User: The target is a reverse transcriptase RNase H-like domain-containing protein from Austropuccinia psidii MF-1: MTDFKLPFKLYIDASGDGLGAALHQVQTLNDKPVEGPICFISRQIKPAESRHGASQMECLCLFWASGRLNYFLEGCVFKVITDCTTVKSLSNMKRPNRHILKWKIAIQEYRGNMTIVHKDGNIH

The starting nanobody is: QVQLQESGGGLVQAGGSLRLSCAASGRILSIIYAGWYRQAPGKERELVATILSDGSTNYADSVRGRFTIARDNAKNTVYLQMNSLNPEDTAVYYCNADIRPRGELFGYEYWGQGTQVTVSS

How does it sit?

Advisor: Every structure and outcome here is a model's prediction, with no binding measured. Numbering is sequential along each chain.

In the binder's CDR3, Gly107 forms backbone hydrogen bonds with target strand residues Met114 and Ile116, while Leu105, Phe106 and Tyr108 lie against nearby helices. Binder Asp98 and Glu109 form salt bridges with target Lys79. CDR1 rests on target loops, and the framework meets target Asp31.

User: The start is our running best. What does Ile32→Lys + Leu52→Arg do?

Advisor: The model finds this much less likely to bind. Binder Ile32 lay against target Val77, Gly112 and Asn113, while Leu52 grazed target Lys5. The variant has no reliable pose. Added positive charge may suit these loops poorly, but neither mutation can be blamed alone.

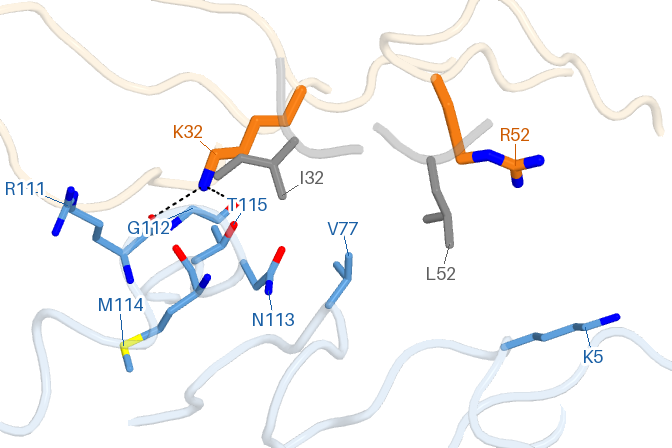
Ile32→Lys + Leu52→Arg near target Lys5, Val77 and Asn113, with old side chains gray, new ones orange and target residues blue. These views use one predicted model apiece and draw its polar contacts as dashes; the text goes by what most predictions agree on, which may be fewer bonds.

User: And Gly103→Phe + Gly107→Pro?

Advisor: Predicted binding becomes far less likely. Binder Gly103 only brushed target Asn92, but Gly107 paired with the target strand. Proline lacks a backbone NH and could break that pairing, although the pose is uncertain and the phenylalanine may contribute.

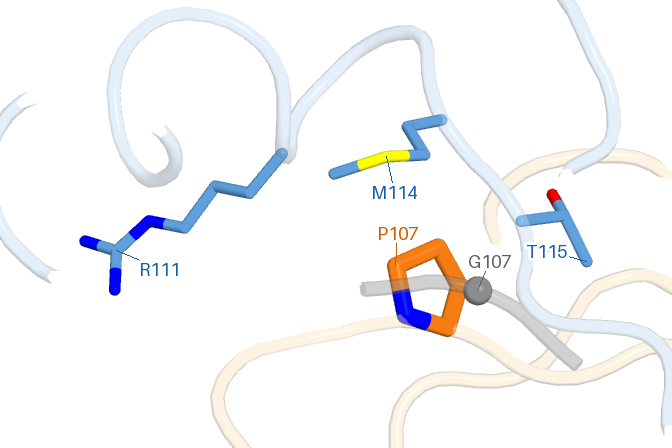
Gly107→Pro beside target Arg111, Met114 and Thr115.

User: What about Ser53→Asn?

Advisor: It is more likely to bind, by the model, and becomes the running best. In CDR2, serine had no lasting contact. The longer asparagine hydrogen-bonds to the target's Gly112 backbone and Asn113, which plausibly explains the gain.

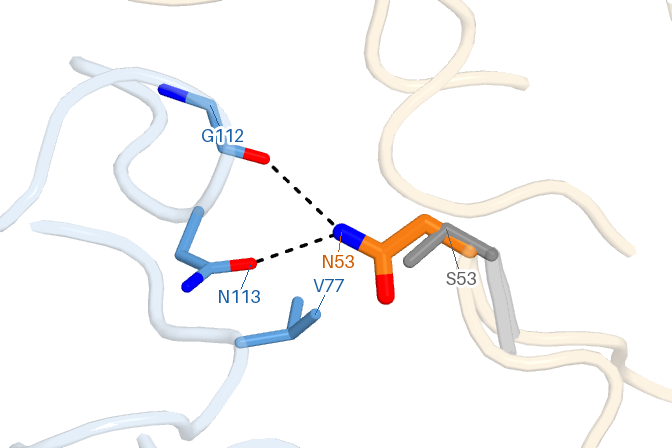
Ser53→Asn with target Val77, Gly112 and Asn113.

User: How does Tyr108→Glu + Glu109→Trp fare?

Advisor: This round lowers the predicted chance of binding. Binder Tyr108 touched target Lys88 and Ile116 and hydrogen-bonded to the Lys88 backbone; glutamate merely skims the strand. Tryptophan reaches target Val117 and Asn122 through His124 but forfeits the Lys79 salt bridge. The new packing apparently cannot repay those losses.

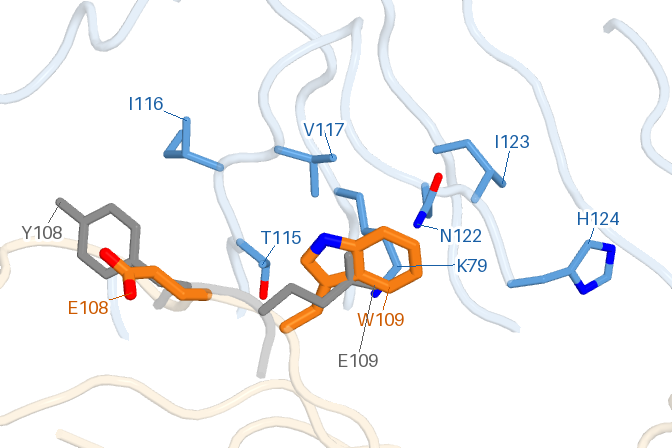
Tyr108→Glu + Glu109→Trp with target Lys79, Ile116 and His124.

User: And Asp98→Glu?

Advisor: The design is far less likely to bind, by the model. Binder Asp98 bridged to target Lys79 and hydrogen-bonded to Thr115. Glutamate keeps the charge yet yields no dependable pose, suggesting its extra length fits badly.

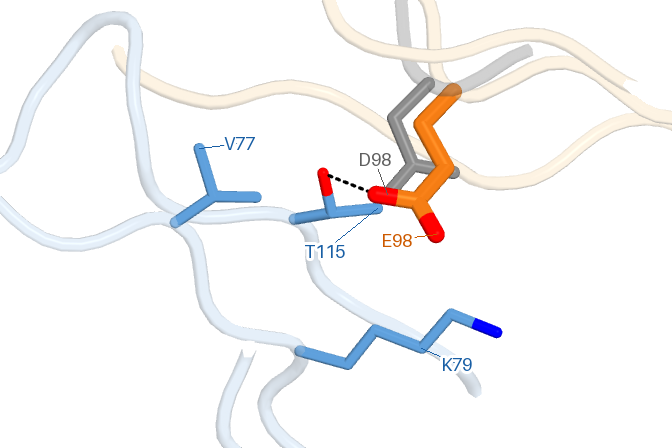
Asp98→Glu near target Val77, Lys79 and Thr115.

User: What happens with Phe106→Arg?

Advisor: The modelled likelihood of binding drops sharply. The binder's ring nestled against target Ile107, Met114 and Ile116, a hydrophobic patch that probably tolerates charge poorly. The variant cannot be placed with confidence.

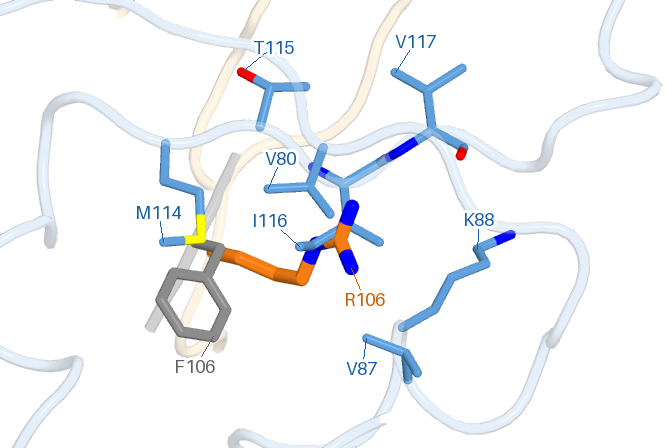
Phe106→Arg laid onto the earlier design's pose, with target Val87, Met114 and Ile116.

User: And Asp98→Ser?

Advisor: The model rates it far more likely to bind, making it the running best. Serine loses the salt bridge but keeps the hydrogen bond and packing with target Thr115. Binder Tyr33 shifts from target Pro7 onto Lys79 and Thr115, and binder Phe106 gains target Leu62, while framework backbone hydrogen bonds to target Asp31 disappear. A small, neutral residue may let the loops settle better.

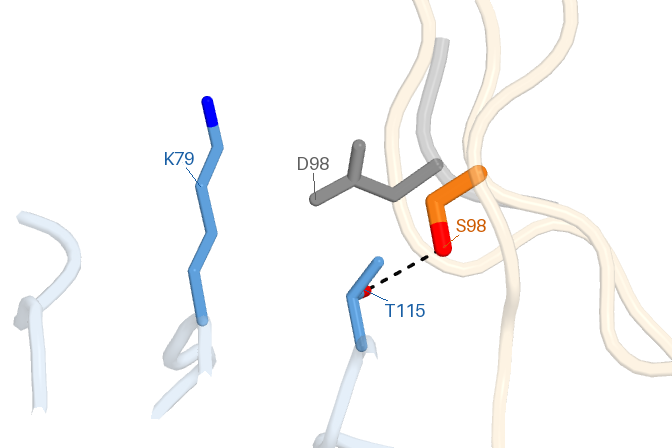
Asp98→Ser beside target Lys79 and Thr115.

User: What does Asn96→Arg do?

Advisor: Predicted binding is about as likely, so the running best stands. Binder Asn96 had no stable contact. Arginine forms a salt bridge with target Asp3 and touches Phe4, but approaches the target's positive Lys79, perhaps cancelling the benefit.

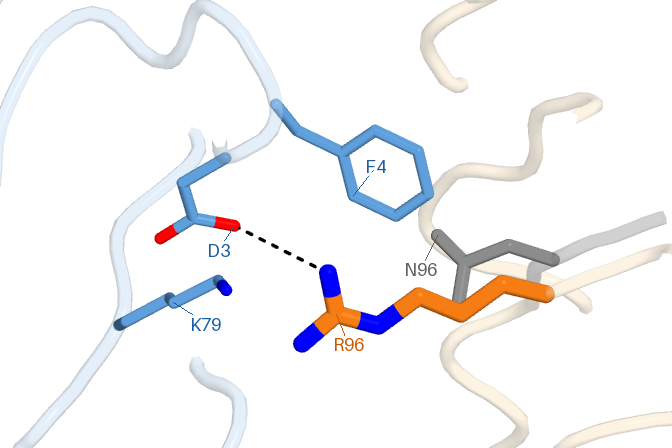
Asn96→Arg with target Asp3, Phe4 and Lys79.

User: How about Arg100→Lys + Leu105→Arg?

Advisor: Binding is much less likely, by the model, and no trustworthy pose emerges. Binder Arg100 lay against target Arg111, and Leu105 against target Leu90, Ser91, Lys104 and Gln108. Replacing leucine with a positive charge there is a plausible cause, though this round cannot separate the mutations.

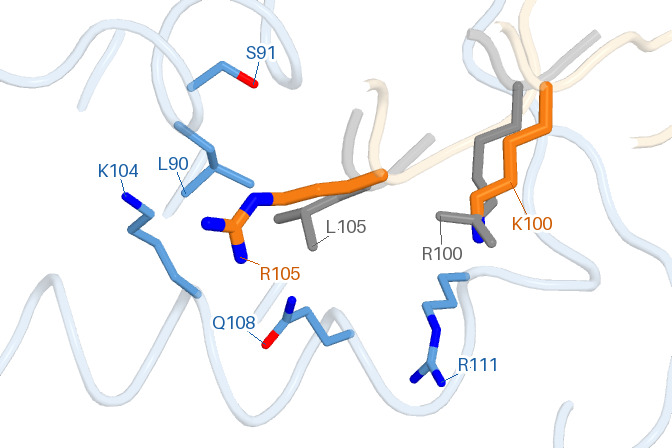
Arg100→Lys + Leu105→Arg with target Leu90, Lys104 and Arg111.

User: And Phe106→Ile + Gly107→Val?

Advisor: The model makes this pair far less likely to bind. Binder Phe106 sat among target Leu62, Lys88, Leu90, Ile107, Met114 and Ile116. Isoleucine may underfill that pocket, and valine may crowd the backbone pairing, but without a credible pose either remains conjecture.

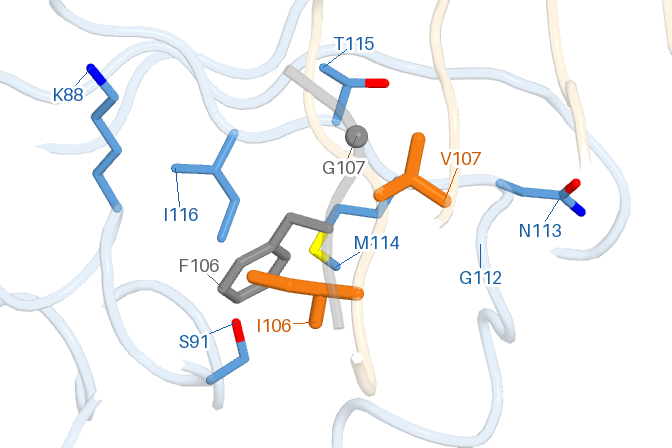
Phe106→Ile + Gly107→Val near target Lys88, Met114 and Ile116.

User: What about Ser98→Ala?

Advisor: It is predicted to be less likely to bind. Alanine still touches target Thr115 but loses the hydrogen bond, and binder Tyr33 trades target Thr115 for Val77. Serine's hydroxyl therefore seems to matter alongside its size.

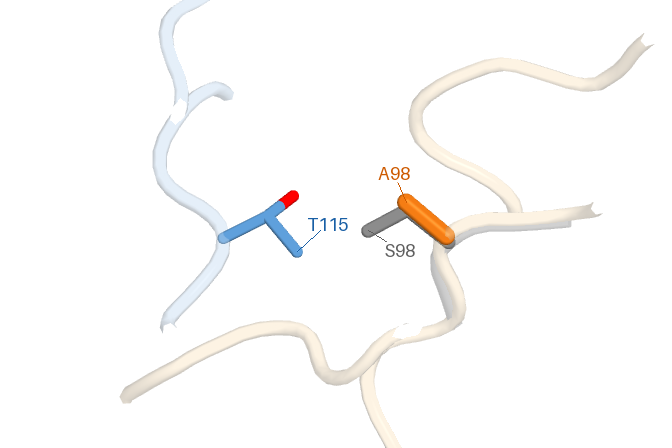
Ser98→Ala beside target Thr115.

User: And Leu105→His?

Advisor: The computed chance of binding falls. Histidine hydrogen-bonds to target Gln108 but gives up Leu90, Lys104 and the backbone hydrogen bond to Ser91. Binder Phe106 also loses target Leu62. Leucine's nonpolar shape appears to suit these helices better.

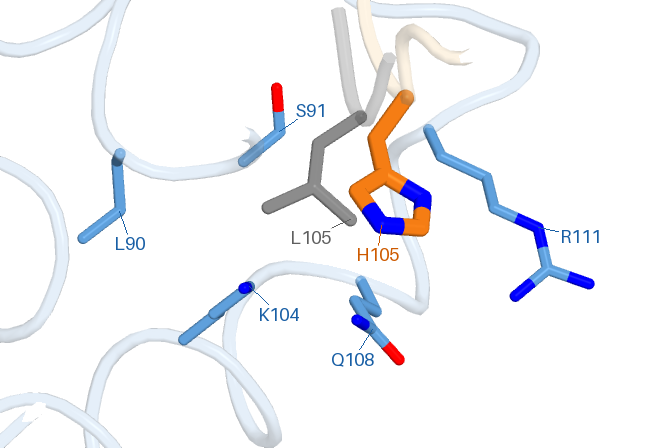
Leu105→His with target Leu90, Ser91, Lys104 and Gln108.

User: How does Tyr110→Ser fare?

Advisor: The model sees little difference, and the running best stays. Binder Tyr110 leaned on target His124, whereas serine finds no steady partner, so that contact looks dispensable.

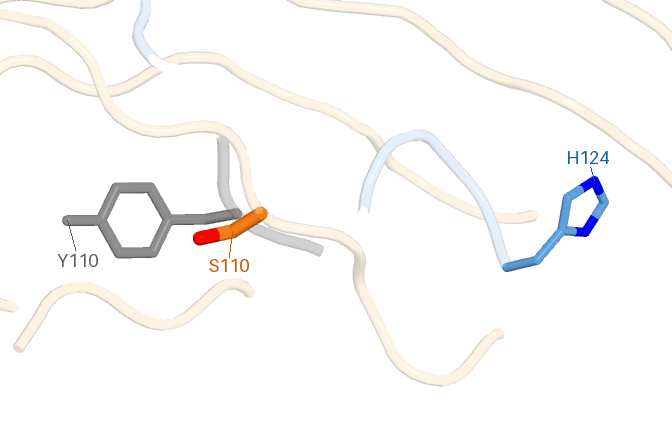
Tyr110→Ser near target His124.

User: What about Ile32→Val + Arg100→Leu?

Advisor: This is more likely to bind, by the model, and becomes the running best. Valine keeps isoleucine's contacts. Leucine only grazes target Arg111 and Gly112 but removes a positive charge beside Arg111, to which binder Glu104 gains a backbone hydrogen bond. Eased repulsion could explain it, though the mutations come together.

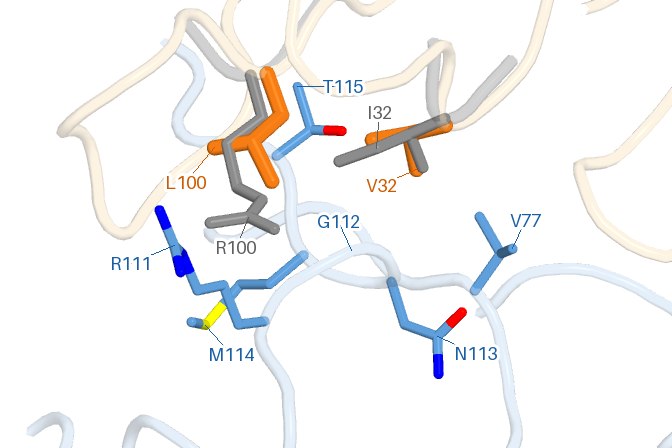
Ile32→Val + Arg100→Leu with target Val77, Arg111, Gly112 and Asn113.

User: And Val32→Ile?

Advisor: The predicted likelihood of binding is essentially unchanged, so valine stays. Both residues touch target Val77, Gly112 and Asn113. This reversal points to Arg100→Leu as the source of the previous gain.

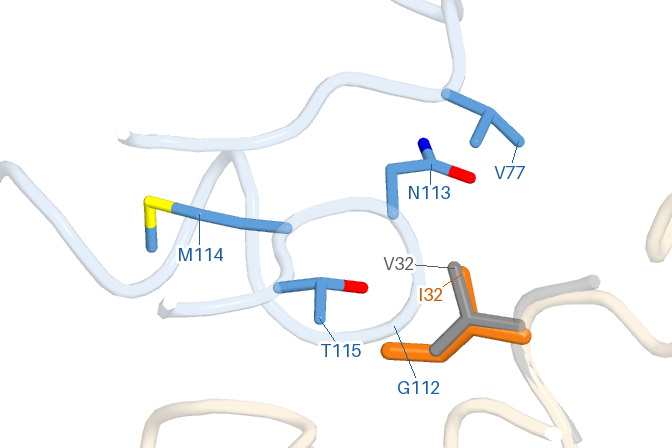
Val32→Ile beside target Val77, Gly112 and Asn113.

User: Which design is best overall?

Advisor: It carries Ile32→Val + Ser53→Asn + Asp98→Ser + Arg100→Leu and, by the model, is far more likely to bind than the start: QVQLQESGGGLVQAGGSLRLSCAASGRILSIVYAGWYRQAPGKERELVATILNDGSTNYADSVRGRFTIARDNAKNTVYLQMNSLNPEDTAVYYCNASILPRGELFGYEYWGQGTQVTVSS

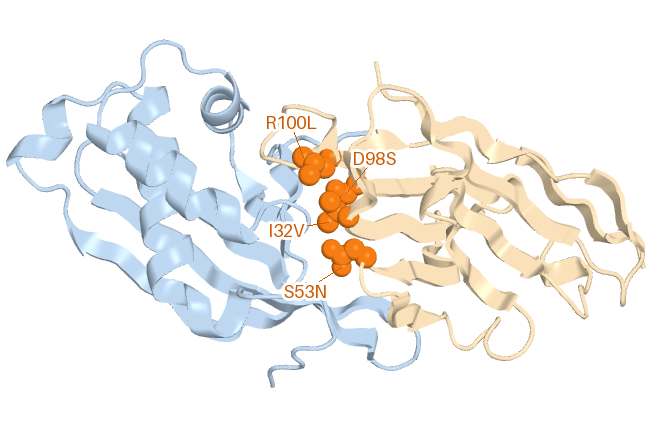
The final complex, with the target pale blue, the binder pale orange and side chains differing from the start as orange spheres.

User: What does this target want from a binder?

Advisor: The predictions favor a hydrophobic CDR3 anchor beside a paired backbone: binder Leu105 against the helices, Phe106 in the pocket, and Gly107 along target Met114 and Ile116. They also favor keeping binder Tyr108 and Glu109, tested only together, against target Lys88 and Lys79.

Around that core, they prefer a small hydroxyl side chain at binder position 98 for target Thr115, asparagine at 53 for target Gly112 and Asn113, and uncharged leucine at 100 beside target Arg111. Valine or isoleucine serves at binder position 32.

In the binder, they disfavor acids at 98, histidine at 105 and arginine at 106. Paired mutations also caution, less conclusively, against replacing Gly107 or adding positive charge at 32, 52 or 105.